# Mutating a minibinder against a Deinococcus CENP-V/GFA protein

A tryptophan, with its broad indole ring, sits at the very end of the target sequence, which comes from a Deinococcus CENP-V/GFA domain-containing protein. The design set against it is an 86-residue minibinder.

Target: MNTPMIHWQGERMADWKPGLIRQEDGGTGHHYVCPCGCNRVYFAPHAVVSGSVETGDLTLTPSLFHNAPGCCGWHGWLRDGVFESVETAWHTRTW

Starting binder: MELEIINKTKGEKLIYKDPEEPIELDYKNSTVTIAPIELDGEPMFAIKVIKKDKPNIPPSQQLIEKGDVVTLIFSAGGDEVEIKVN

Predicted starting complex, target first:
């Protein structure tokens, strides 16, 4: 599943949608809404390979993984402005 | 696998050989956990960075495997830390 990034420009919680992303205030990481549709916000400390939120072509490395307790388990990449889901043979995590 | 954690700001190095439990590191504005995991039969480490001023926003984990290097730069006067898997 592919979800285009959307420059997050002040959308309120009621208007959140998959793929909203912005750079954090005062840092190099990003806040984004999970592309899976769970409507949860995550923080990615991930390094920028190329592009930006402003140009709509951001690439981050390494992969993005939402695996904490209570999270949706989404795993994927942000490449050339697209959140690309990957299939993971994820078993049970207790960590 | 061997996990090498280099604090470039303080000139310090930590080495963990084949860790079986999560490693927790405390920095000025962030808490970092590095846990051994297995994904599709491949051994990896999962790095979780939680900002102390926004602890309720979950981090997206960074997955690294043998041969990978990740650099963490903690903003607001924080340390620069390199994490290597050998």
């Amino acid at each position: 599943m592919n979800t285009p990034m959307i420059h997050w420009q002040g959308e309120r919680m009621a208007d959140w949608k998959p793929g909203l992303i912005r750079q954090e205030d005062g840092g190099t990481g990003h806040h984004y809404v999970c592309p899976c549709g769970c409507n949860r916000v995550y923080f990615a400390p991930h390094a920028v390979v190329s592009g930006s939120v402003e140009t709509g072509d951001l690439t981050l490395t390494p992969s993005l993984f939402h695996n904490a307790p209570g999270c949706c388990g989404w795993h994927g990449w942000l490449r050339d402005g697209v959140f690309e889901s990957v299939e993971t043979a994820w078993h049970t995590r207790t960590w | 696998m061997e996990l090498e954690i280099i604090n470039k700001t303080k000139g310090e190095k930590l080495i963990y050989k084949d860790p079986e439990e999560p490693i927790e590191l405390d920095y000025k504005n962030s808490t970092v956990t590095i846990a051994p995991i297995e994904l599709d039969g491949e051994p990896m480490f999962a790095i979780k960075v939680i900002k102390k001023d926004k602890p309720n926003i979950p981090p997206s984990q960074q997955l690294i495997e043998k041969g990978d290097v990740v650099t963490l730069i903690f903003s607001a006067g924080g340390d620069e830390v390199e994490i290597k898997v050998n």

All structures and binding effects here are model predictions, and experiments might show something different. Each variant is made from, and compared with, the best design so far, called the working design.

## K54Y

Does K54Y cost anything in binding?

No, it gains predicted binding and is carried forward. The starting binder cannot be placed reliably on the target, whereas this variant can. Its new loop tyrosine makes no consistent contact, however, so the contacts leave the gain unexplained.

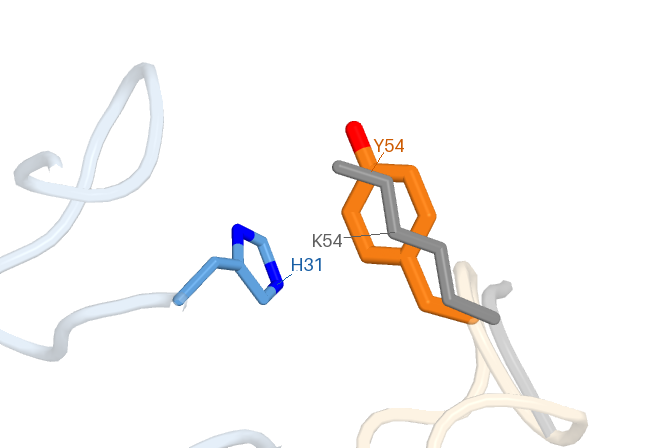
K54Y is shown with target H31, with the old side chain gray, the new one orange and the target blue. Here and below, any dashes link polar atoms that lie close in one sampled model; some don't hold up in repeat predictions, and the text doesn't count them.

## L39Y

How does L39Y affect the bound state?

The modelled complex is destabilised, so leucine stays. This strand 4 position trades packing on target T88 for W90 and H91. Elsewhere, binder I73 gains a backbone hydrogen bond to target T28, but binder K48 leaves target W95 and binder Q61 loses its hydrogen bond to target N67. The larger ring may shift the binder at the expense of other contacts.

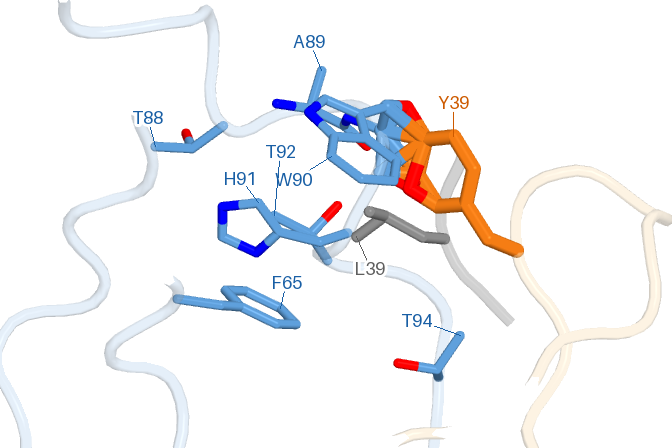
L39Y is shown with target T88, A89, W90 and H91.

## P36E+I37D+L63M

Does P36E+I37D+L63M impair binding?

Yes, predicted binding is badly impaired, and no reliable pose remains. In the working design, P36 and I37 on strand 4 only graze target R93, while L63 on strand 6 rests against target F65. Two acids near an arginine might look attractive, but the combination fails, and no single mutation can be blamed.

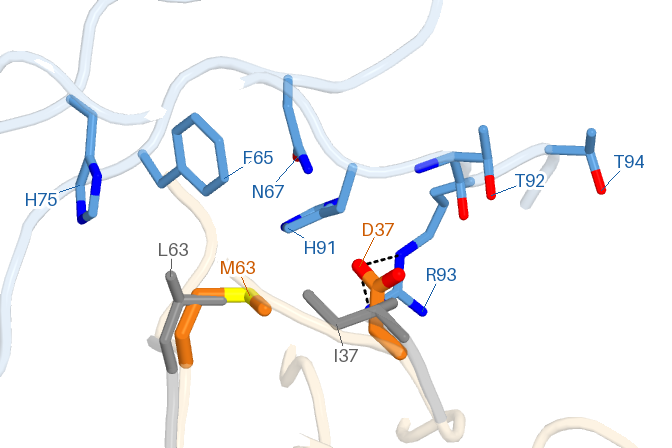
L63M and I37D are shown with target F65, H91 and R93.

## I57P+Q61I

Does I57P+Q61I do anything to binding at all?

Yes, it greatly weakens computed binding, leaving no dependable pose. The binder's loop residue I57 normally lies against target H31, V41, Y42 and F43. Binder Q61, on strand 6, pairs backbones with target F65 and hydrogen bonds to the backbone of target N67. Proline restricts the loop and isoleucine lacks glutamine's amide, so either could be responsible.

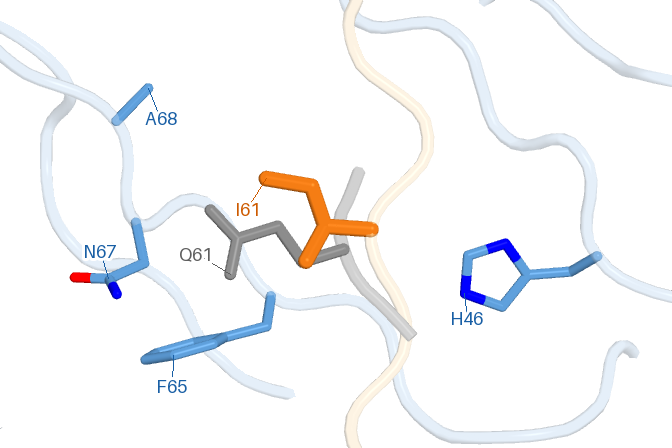
Q61I is laid onto the working design's pose beside target F65, N67 and A68.

## I37T+S60W+Q62H

Consider I37T+S60W+Q62H. Does it raise, lower or preserve binding?

It sharply lowers predicted binding, and the pose becomes uncertain. Binder I37 makes little contact, but Q62 on strand 6 meets target H46 and P62. The binder's loop residue S60 hydrogen bonds to target Y32 and the backbones of F43 and F65. Tryptophan may not fit that small polar niche, though its effect is not isolated.

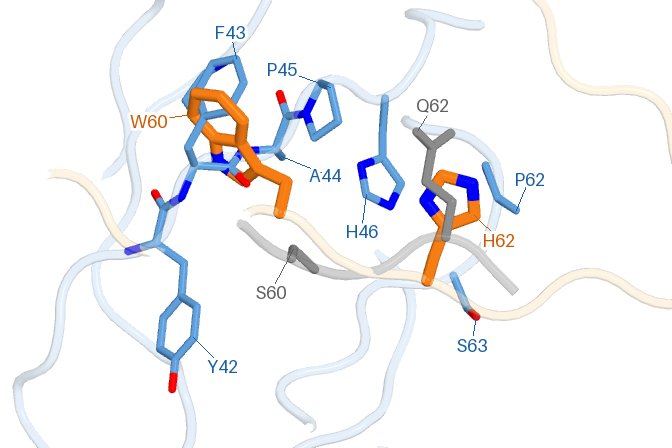
S60W and Q62H are overlaid on the working design's pose with target F43, H46 and P62.

## S60P

Does S60P come at a cost in binding?

Yes, the predicted loss is large, with no convincing pose. Proline has neither serine's hydroxyl, which bonds to target Y32, nor a backbone NH for pairing with target F43. Losing these groups, or stiffening the loop, probably undoes a central attachment.

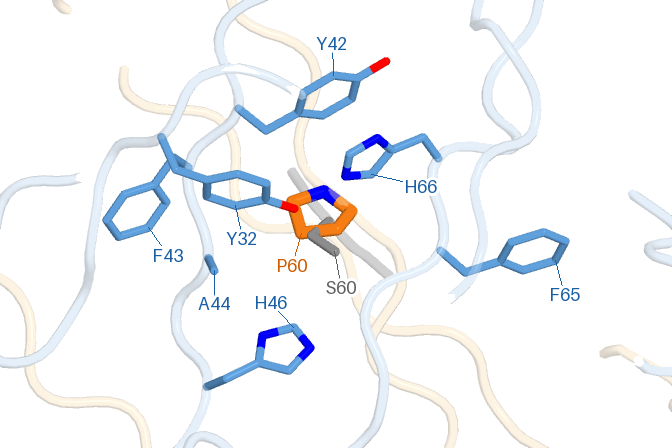
S60P is shown with target Y32, F43 and F65.

## K48L+K51F+P59I

What is the impact of K48L+K51F+P59I on the bound state?

The modelled complex is strongly destabilised and has no settled arrangement. On the working design's strand 5, K48 lies against target W95, while K51 forms a salt bridge with target E24 and touches F43. Binder P59 only brushes the target but may shape its loop. Making all three more hydrophobic together does not reveal which matters.

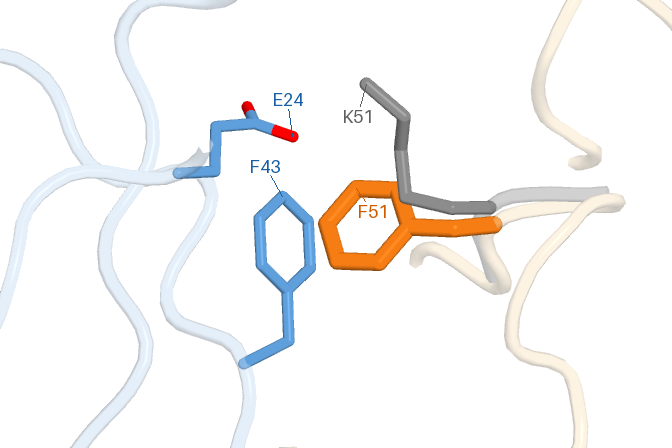
K51F is laid onto the working design's pose beside target E24 and F43.

## I37T+Q61Y

Is binding impaired by I37T+Q61Y?

Yes, severely in the prediction, which yields no reliable pose. Binder I37 barely reaches target R93, whereas binder Q61 is closely engaged with target F65 and N67. Replacing its slender amide with a ring is the likelier cause, although I37T is never tested alone.

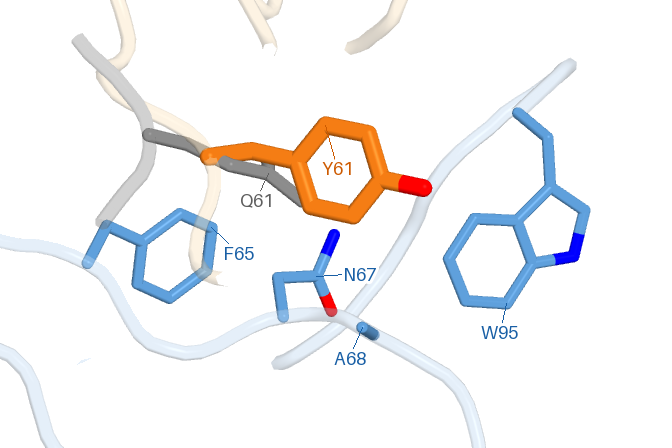
Q61Y is overlaid on the working design's pose with target F65, N67 and W95.

## P58D

Does P58D change binding at all?

Not really; it is predicted to be about neutral and is not kept. The binder's loop proline touches target R40 and Y42 and pairs backbones with F43. Aspartate adds a salt bridge to R40 and a backbone hydrogen bond to target V41, and new packing appears at target A44 and P45. Losses may offset these gains: binder S60 gives up its bond to target F65, and binder Q61 its packing on target N67.

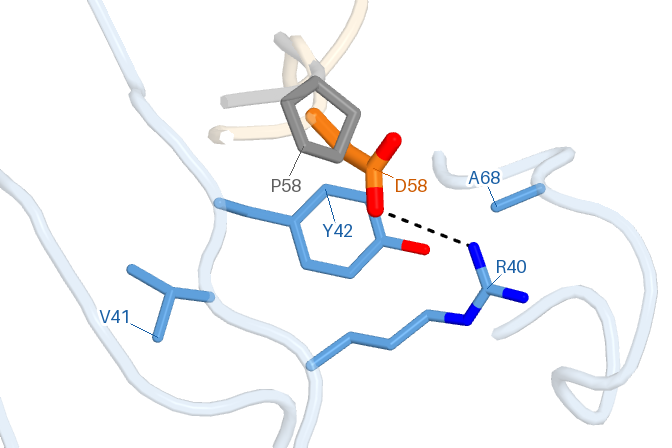
P58D is shown with target R40, V41 and Y42.

## I37P+I57M+Q61E

Consider I37P+I57M+Q61E. Does binding rise, fall or hold?

Predicted binding falls steeply, and the binder has no clear placement. Proline could disturb binder strand 4, methionine may fit the target's aromatic patch less well than I57, and glutamate cannot donate the hydrogen bond that binder Q61 gives to target N67. These effects cannot be separated here.

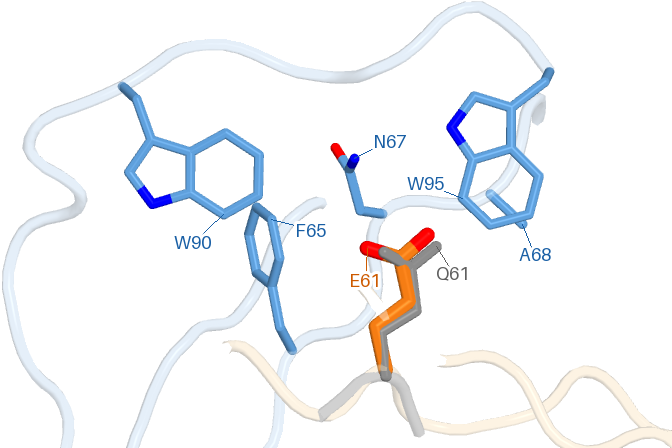
Q61E is shown with target F65, N67 and A68.

## E38L+D40H

Does E38L+D40H cost any binding?

Yes, predicted binding drops, so the working design still carries only K54Y. Binder E38 on strand 4 skims target H91 and R93, while leucine finds no lasting partner. The binder's loop residue D40 hydrogen bonds to the backbone of target A89, while histidine merely grazes T88. Binder L39 also loses its packing on T88, suggesting that this edge loosens.

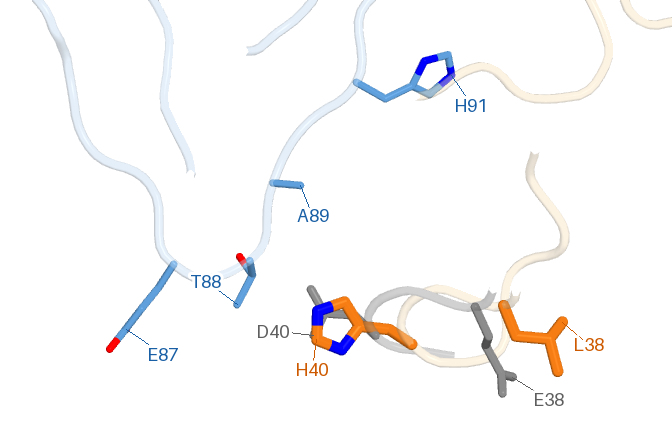
D40H and E38L are shown with target T88, A89 and H91.

## P36L+P58L

How would you characterise the impact of P36L+P58L on the bound state?

The modelled complex is greatly stabilised, and both mutations join the working design. Binder L36 has no steady contact. Binder L58 keeps proline's partners, reaches target C71 and adds the backbone bond to V41. Binder V49, S60 and L72 gain packing on target F43, A44 and P45 respectively, although S60 and Q61 each lose a hydrogen bond.

Aspartate at position 58 makes the same V41 bond without a net gain, so that bond alone seems insufficient. Leucine's packing may matter, as may removing proline from strand 4.

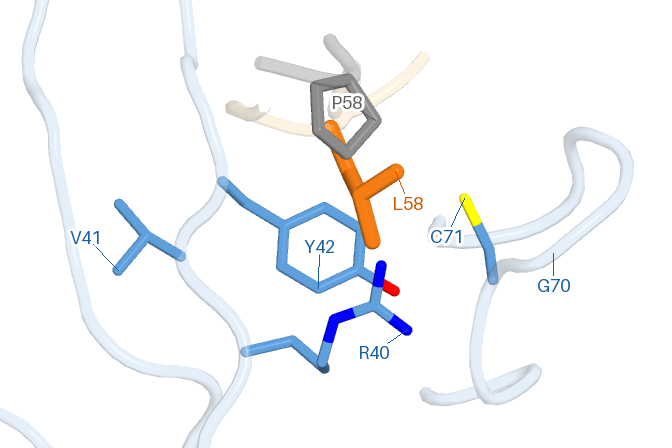
P58L is shown with target R40, V41, Y42 and C71.

## I57Y

Does I57Y impair binding?

No, expected binding is left about intact, and isoleucine stays. The binder's new tyrosine hydrogen bonds to target R22 and still touches H31 and V41, but no longer Y42 or F43. The polar contact may roughly repay the lost packing.

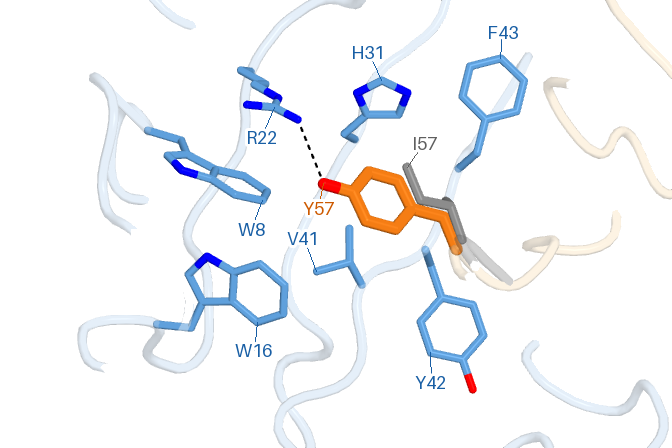
I57Y is shown with target R22, H31, V41, Y42 and F43.

## L63Q

Does L63Q do anything to binding?

Not much in the prediction, and it is not adopted. This strand 6 position exchanges packing on target F65 for a hydrogen bond to target S63. Binder K48 and Q61 gain hydrogen bonds, while some packing on target W95, C71 and N67 disappears. The trade appears about even.

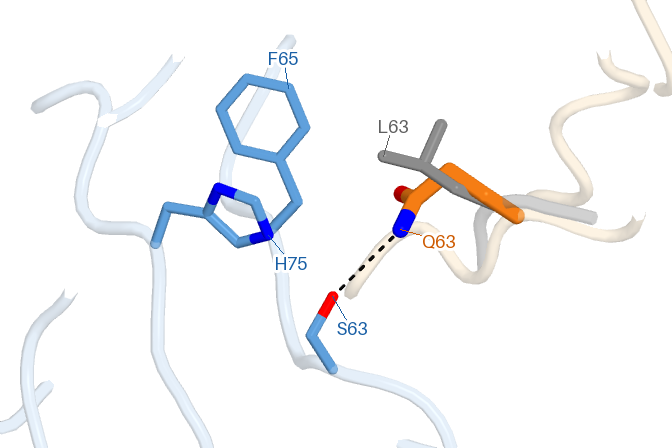
L63Q is shown with target S63, F65 and H75.

## A46M+K51E+I73A

Consider A46M+K51E+I73A. Does it raise, lower or preserve binding?

It raises predicted binding, and all three mutations are carried forward. On binder strand 5, A46 touches only target W95, whereas the long, flexible methionine spans F65, W90 and W95. In a binder loop, I73 scarcely meets target T28, whereas the smaller alanine nestles against T28 and P45 and hydrogen bonds to P45's backbone.

Binder E51 turns the salt bridge with target E24 into a meeting of like charges, but gains a hydrogen bond to target H31. Binder Q61 adds bonds to the backbones of target N67 and A68, while binder I37 leaves W95. The gain belongs to the set, and not every member need help.

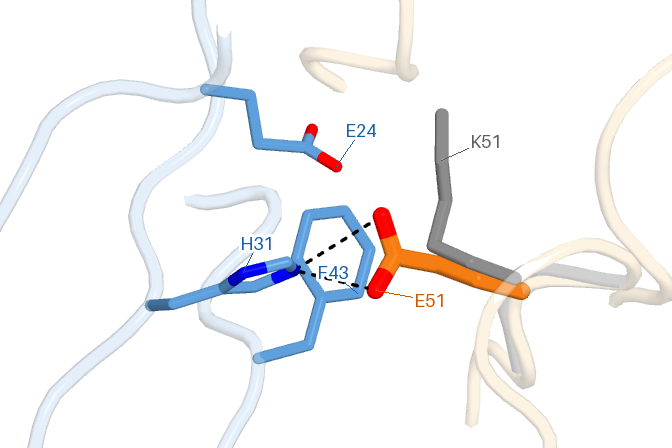
K51E is shown with target E24, H31 and F43.

## D40I

Does D40I cost anything in binding?

Yes, the computed loss is large, no trustworthy pose remains, and aspartate stays. Binder D40 now only brushes target A89, so direct contacts do not explain the result. Aspartate often suits tight turns, and branched isoleucine may distort this loop.

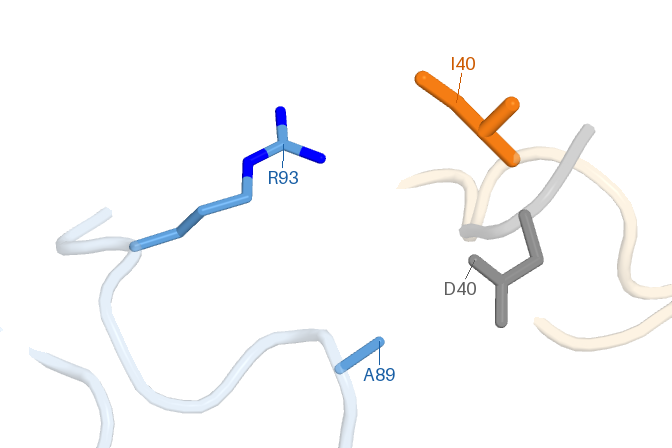
D40I is laid onto the working design's pose with target A89 and R93.

## What does this target want from a binder?

The best design carries P36L+A46M+K51E+K54Y+P58L+I73A. Its interface is confidently modelled, and it is predicted to bind far better than the start.

Final binder: MELEIINKTKGEKLIYKDPEEPIELDYKNSTVTIALIELDGEPMFMIKVIEKDYPNILPSQQLIEKGDVVTLAFSAGGDEVEIKVN

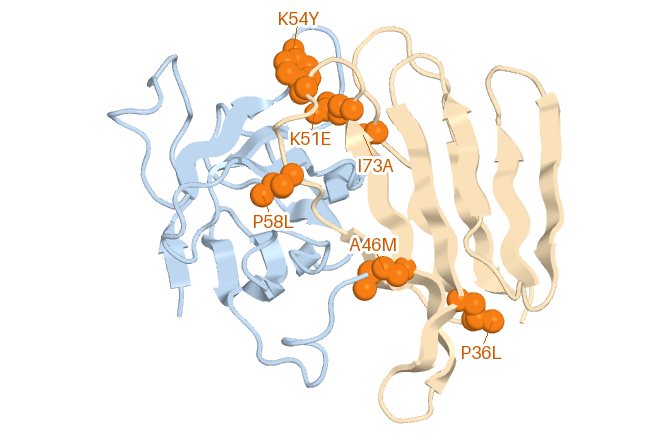
The final complex shows the target in pale blue, the binder in pale orange and the mutated side chains as orange spheres.

The predictions favor a binder segment, positions 57 to 61, that pairs backbones with target V41, F43 and F65. They favor a sizeable packing residue at 57, small polar serine at 60 and glutamine's amide at 61, though 61 is only ever changed alongside other positions. Leucine at 58 is favored together with leucine at 36.

Around this core, the favored combination puts binder methionine 46 against target F65, W90 and W95, binder glutamate 51 beside target H31, and a small residue at binder 73 against target P45.

The predictions argue against proline at binder position 60, tyrosine at 39 and isoleucine at 40, and suggest caution with any replacement of S60, Q61 or D40. New polar contacts at binder positions 57, 58 or 63 bring no clear predicted gain when other contacts are lost in exchange.